# Shaping a minibinder for a RICIN domain-containing protein from Halocatena marina

Target sequence: MSDTNQRDTHPVTRRTAIKSIAGVAGIGVGTLTLSGRASAVGEYLIRHMDSWKVLDATGDNHGANVVLWDYWGGDNQRWYLTFSGDERRFKNVDNGLVLGVKGSNIQNGANVTVRNPGIGPEQSWFSSPLSGGGYSFAYRNSSKVMQTDWPGNPAGNYDNGTNVYIYEERSRHNRQTWRVEEV

Starting binder: MKPGEIRELLRTPAGRRQLRRALRAYAQVASSPAHVRKHVDASARWNGLTPEQTAELRALLDEVLA

Predicted starting complex, target first:
């Protein structure tokens, strides 16, 4: 028998819409969004573990590309985090654009870009811990995860400007291993 | 990059050449020169550069964007 517990329908004032929610471990919770997601306190890097480079938004408009770059302190390299369970959404500190995928596609090779904010799943990344450390980030909770392009020569050399896209998840793949760290 | 690394690079001609190359590389991927300038300013603040050091970094960027 399904749970028939009905939703509490109390009217919510602006002050009472803000709830203290136990968030993910080690992440402070600031406010509850209108969509029911929690806003983490602070600013975050999205770090590629194999190269130690971070996601860098290269422009200020919808569709601007996101690449790997050495962290040098730009606000375009920092993100506000909202979350619900394993779901993560990342809003660029510089311009308020949100990390997503061109065309909202779940095809291999679909490009990771910053996009105008929305409330739908097109800007959601689902984290899963990996046994050797770090996380995968599945786009729209699909089998496609955030992945860097191939490193340059010599092998293992991820140059600044290395592109980022989504691709079919593989068992612990260095190009698919990330961490979110507060700055 | 650690805080202060840009500061150290600004101290020598070789370090300044390295910074110039990095700025040029970023300018190639950035969607506009204004985007690059904004983030150089943010980086200067985050790295705790003095006003003089910030001006030096901006001058390198001006050379790159010329």

All structures and outcomes here are computed predictions of the binding interface, not measurements.

## Step 1: V40D

What does V40D do in the binder's helix 3? The modelled interface deteriorates sharply. V40 rests against the target's W72, whereas D40 finds no lasting partner, and the binder's Y26 also loses contact with W72. A charged carboxylate is probably a poor neighbor for this aromatic ring.

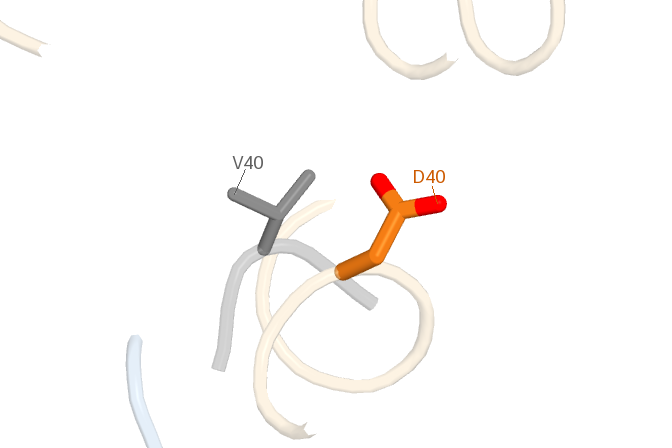
V40D, with the old binder overlaid on the new pose, the old side chain gray and the new one orange; target residues, blue in close-ups, are too distant to appear. In every panel, a dashed line is a polar contact in that particular model; the text counts only contacts that most of the models share.

## Step 2: H35N and S43E

How do H35N and S43E, both in helix 3, fare together? The calculation strongly disfavors them and cannot place the binder reliably. In the baseline, the best design so far, H35 hydrogen-bonds to the target's D60 and the backbone of A57 and T58, while S43 bonds to the backbone of target W72. The new contacts are uncertain, and neither substitution can be singled out.

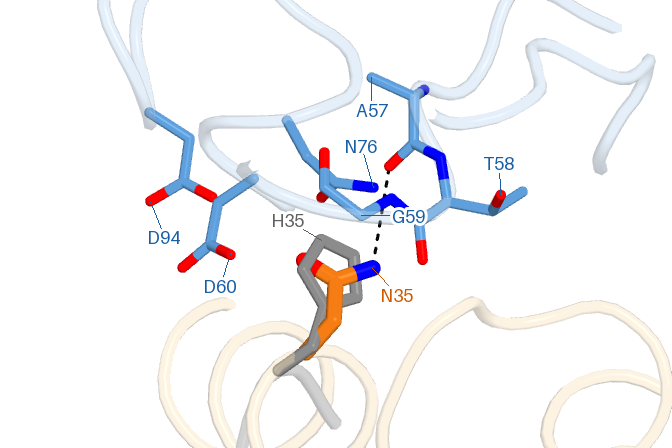
H35N near target A57, T58, G59 and D60.

## Step 3: P3R and A22G

What follows from P3R in the opening loop and A22G in helix 2? The modelled interface improves, and the pair enters the baseline. Neither proline nor arginine at position 3 holds a contact with the target, and position 22 only grazes target W69 before and after. Elsewhere, H39 lets go of target D94, and W46 loses its hydrogen bond to target Y71. These contacts do not explain the gain.

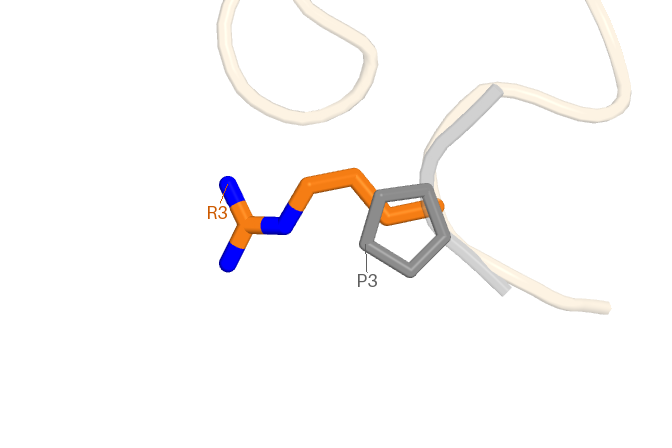
P3R, with no target residue near enough to draw.

## Step 4: S31H and H35T

What happens with S31H, in the loop before helix 3, plus H35T? The calculation disfavors them by a wide margin. H31 keeps serine's backbone hydrogen bond with target T58 and adds contact with G59 and A64. T35, however, only brushes the target's T58–D60 stretch, without histidine's bonds to A57 and D60. Threonine may be too short, though the two effects are not separated.

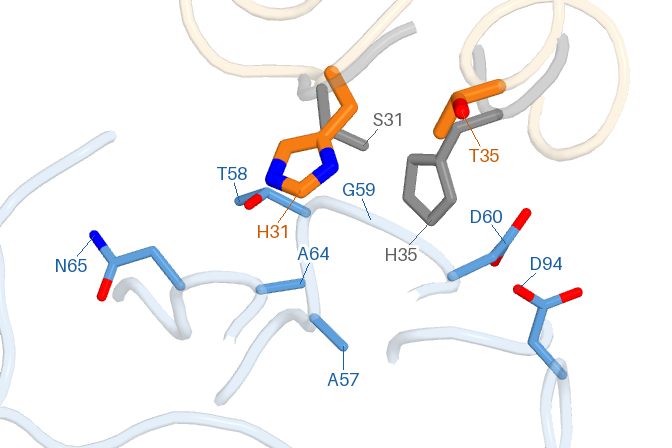
S31H and H35T near target T58, G59, D60 and A64.

## Step 5: V40I and A42I

How does helix 3 respond to V40I and A42I? The modelled interface deteriorates markedly. I40 loses valine's light touch on target W72, while I42 lies against target G74 and D75 as alanine does. The binder's L23 parts from W72, and its R45 loses a salt bridge with D75. The bulkier side chains may shift the helix, but either could be responsible.

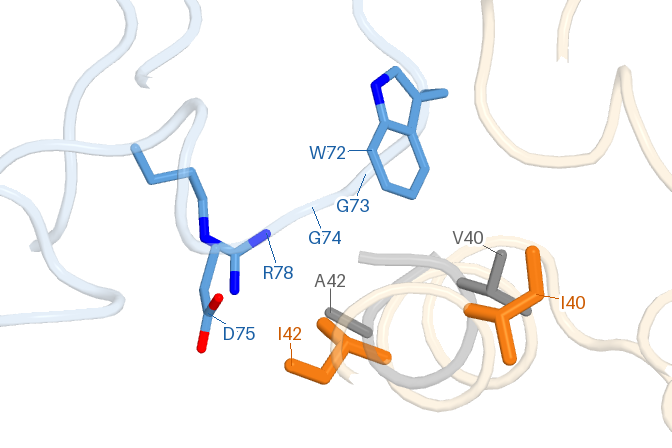
V40I and A42I near target W72, G74 and D75.

## Step 6: Y26N

What is the effect of Y26N in helix 2? It is heavily disfavored by the calculation. Y26 lies against the target's D56 and W69 and hydrogen-bonds to D56 and N76. Asparagine retains only the W69 contact. Although it can form hydrogen bonds, it seems too short to reach tyrosine's partners.

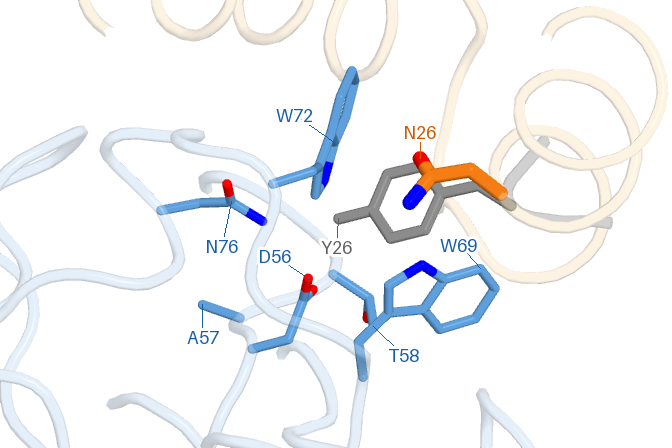
Y26N near target D56, W69 and N76.

## Step 7: H35Q

How does H35Q fare on its own? The modelled interface deteriorates. Histidine nestles against the target's T58, G59, D60 and N76, bonding to D60 and the A57 backbone. Glutamine merely touches D60. A flexible amide apparently cannot match the rigid ring's combination of shape and hydrogen bonding.

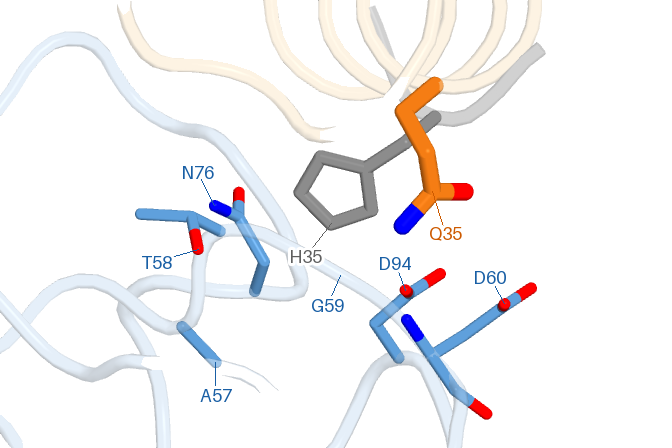
H35Q near target A57, T58, G59, D60 and N76.

## Step 8: Y26A

What comes of Y26A? The calculation strongly disfavors it. Alanine still touches target W69, but the hydrogen bonds to D56 and N76 disappear along with the ring and hydroxyl. Contact with W69 alone appears insufficient at this position.

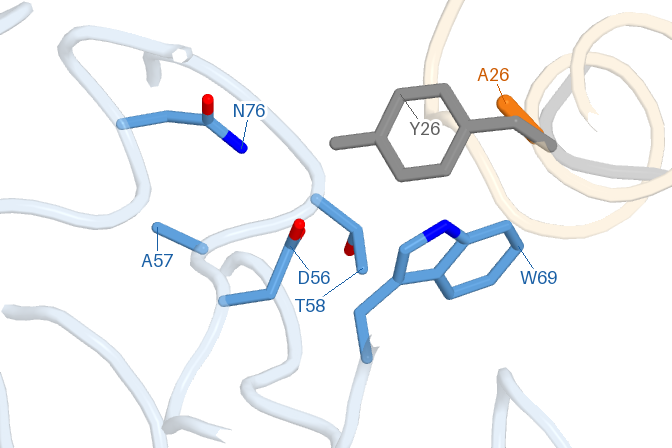
Y26A near target D56, W69 and N76.

## Step 9: M1L

What does M1L do at the binder's N-terminus? The modelled interface deteriorates. Both residues make a backbone hydrogen bond with target Y71 and lean on W72, so the contacts leave the result unexplained. Methionine's unbranched chain may simply fit the ring better.

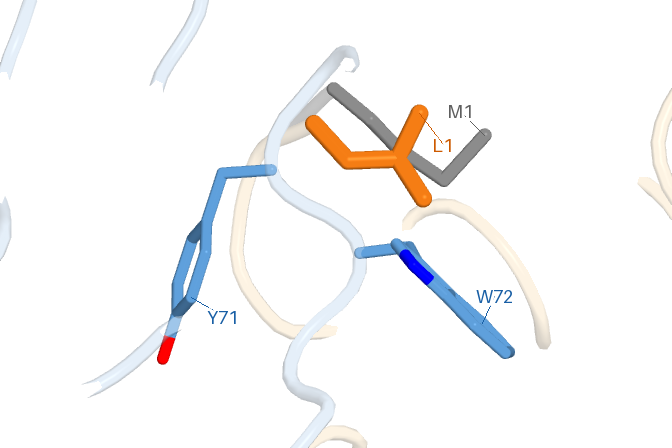
M1L near target Y71 and W72.

## Step 10: Y26E

How is Y26E received? It is strongly disfavored, and the binder's position becomes uncertain. Glutamate would put a negative charge where tyrosine bonds to the target's acidic D56. Repulsion is plausible, although there are no dependable new contacts to inspect.

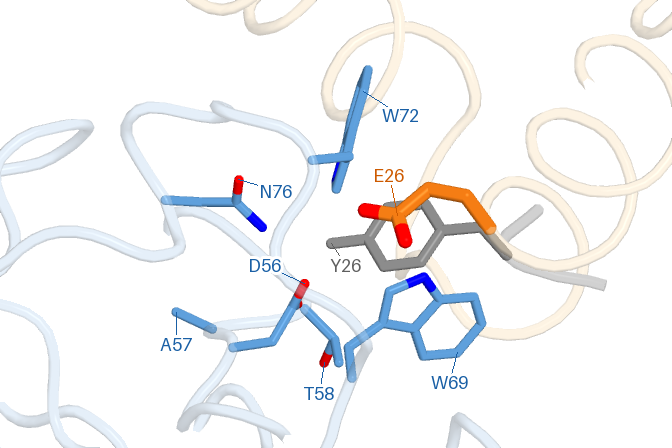
Y26E near target D56, W69 and N76.

## Step 11: Y26D

And what of Y26D? The calculation again disfavors the substitution heavily and yields no trustworthy placement. Aspartate lacks tyrosine's reach toward target D56 and N76, as well as a ring to set against W69. Since neutral replacements also fare badly, charge is unlikely to be the whole explanation.

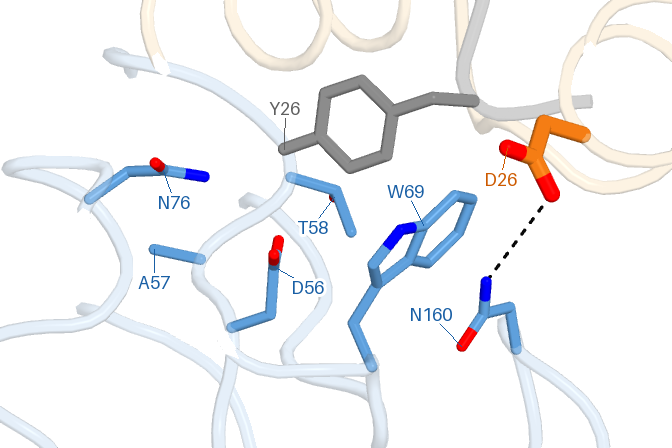
Y26D near target D56, W69 and N76.

## Step 12: Y26H and S43P

What results from combining Y26H with S43P? The modelled interface deteriorates greatly. H26 touches target W69 and W72 but makes none of tyrosine's hydrogen bonds. P43 sits against target W72, G73 and G74, without serine's bond to the W72 backbone, and R45 loses its salt bridge with target D75. Proline may also distort helix 3, so the loss cannot be assigned to one substitution.

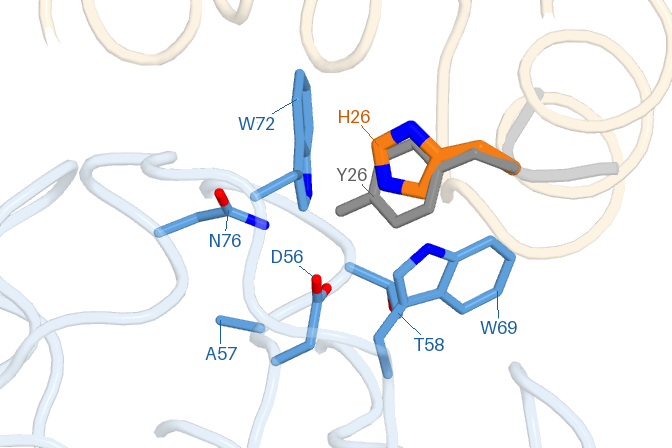
Y26H near target D56, W69, W72 and N76.

## Step 13: A42S

What does A42S bring to helix 3? The calculation favors it, and it joins the baseline. Alanine only rests against target G74 and D75, whereas serine hydrogen-bonds to the D75 backbone. Nearby, H39 trades contact with target W72 for D75 and regains its bond to D94. The hydroxyl probably helps by adding a polar contact with little extra bulk.

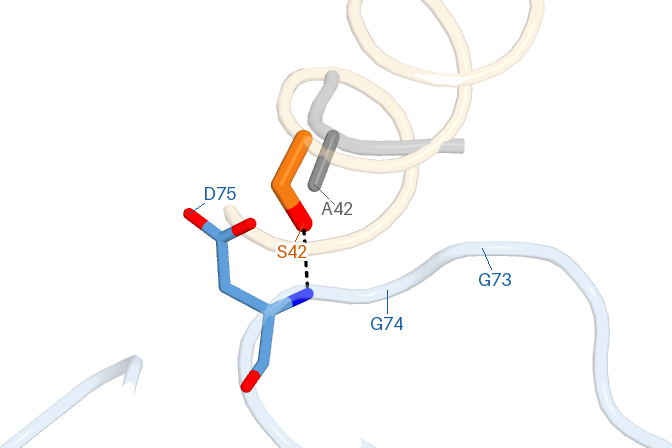
A42S near target G73, G74 and D75.

## Step 14: S43A

How does S43A turn out next door? It is disfavored by the calculation. S43 touches target W72 and hydrogen-bonds to its backbone, while alanine only skims W72, G73 and G74. Because the substitution removes just a hydroxyl, the missing bond is the likely cause.

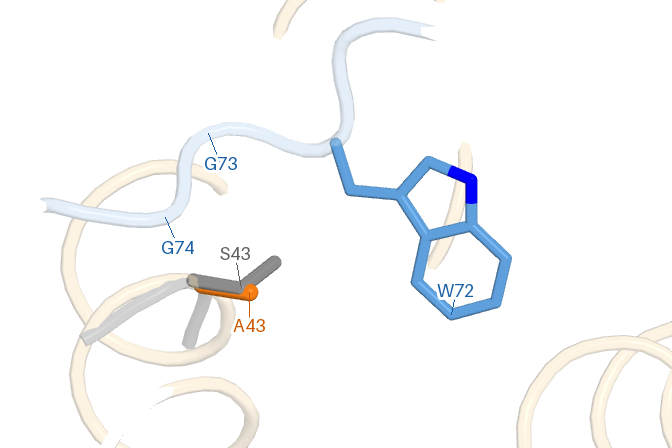
S43A near target W72, G73 and G74.

## Step 15: V29Q and W46H

What is the outcome of V29Q in helix 2 with W46H in helix 3? The modelled interface deteriorates. Q29 keeps valine's contact with target W69 and adds G161. H46 keeps tryptophan's contacts with target Y71 and G73 and adds a hydrogen bond to Y71. Elsewhere, H35 loses a bond to the backbone of target T58. The new contacts may not make up for the reduced hydrophobic surface, but neither substitution is tested alone.

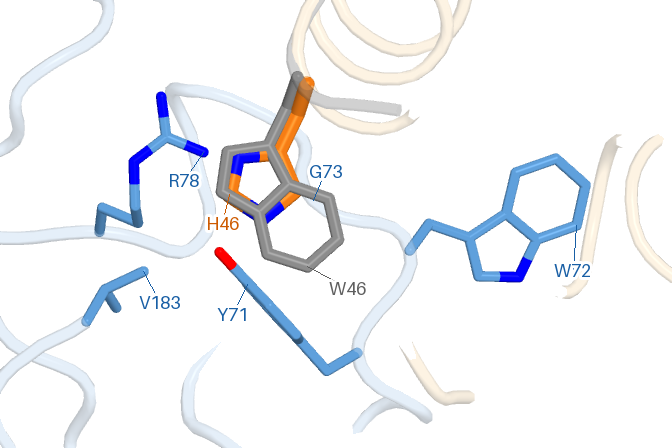
W46H near target Y71, W72 and G73.

## Step 16: H39Q

What happens with H39Q in the middle of helix 3? The modelled interface improves, and the substitution is kept. Histidine touches target D75, N76 and D94 and hydrogen-bonds to N76 and D94. Glutamine preserves the D94 bond, bonds to the backbone of D75 and N76, and lies against W72 and N76. Its flexible amide, both donor and acceptor, seems well suited to this exposed backbone.

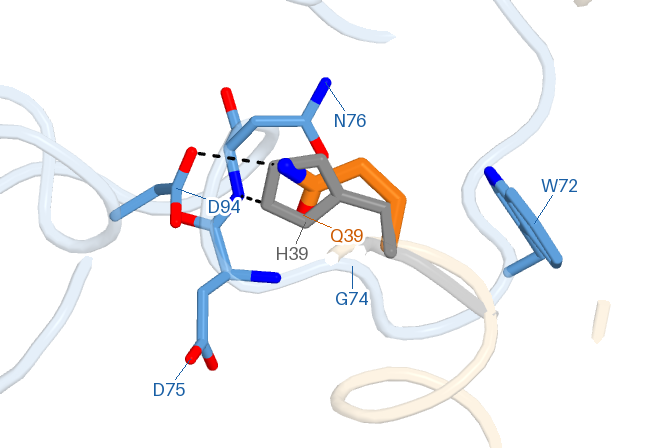
H39Q near target W72, D75, N76 and D94.

## The resulting design

The best design carries P3R, A22G, A42S and H39Q. The calculation strongly favors it over the starting binder and predicts its interface with confidence.

Final binder: MKRGEIRELLRTPAGRRQLRRGLRAYAQVASSPAHVRKQVDSSARWNGLTPEQTAELRALLDEVLA

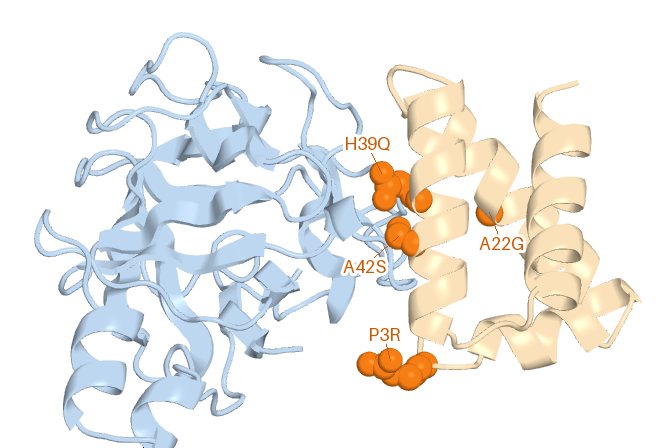
The final complex, with the target pale blue, the binder pale orange and the side chains that differ from the start as orange spheres.

## What this target wants from a binder

The predictions favor tyrosine at binder position 26, spanning the target's W69, D56 and N76, and histidine at 35, against the target's A57–D60 stretch. Along helix 3 they favor neutral polar side chains that reach the target's backbone: glutamine at 39 and serine at 42 and 43.

Around these, the favored design sets M1, L23, A25, V29, V40 and W46 against the target's aromatic W69, Y71 and W72. The binder's K38 forms salt bridges with target D60 and D94, and R45 with D75, though neither is varied here. R3 and G22 are favored as a pair, for reasons that remain unclear.

The predictions argue against shorter or acidic side chains at 26, aspartate at 40, glutamine at 35, alanine at 43 and leucine at 1. Proline or glutamate at 43, isoleucine at 40 and 42, and the other disfavored substitutions are tested only in pairs, so they call for caution rather than firm exclusion.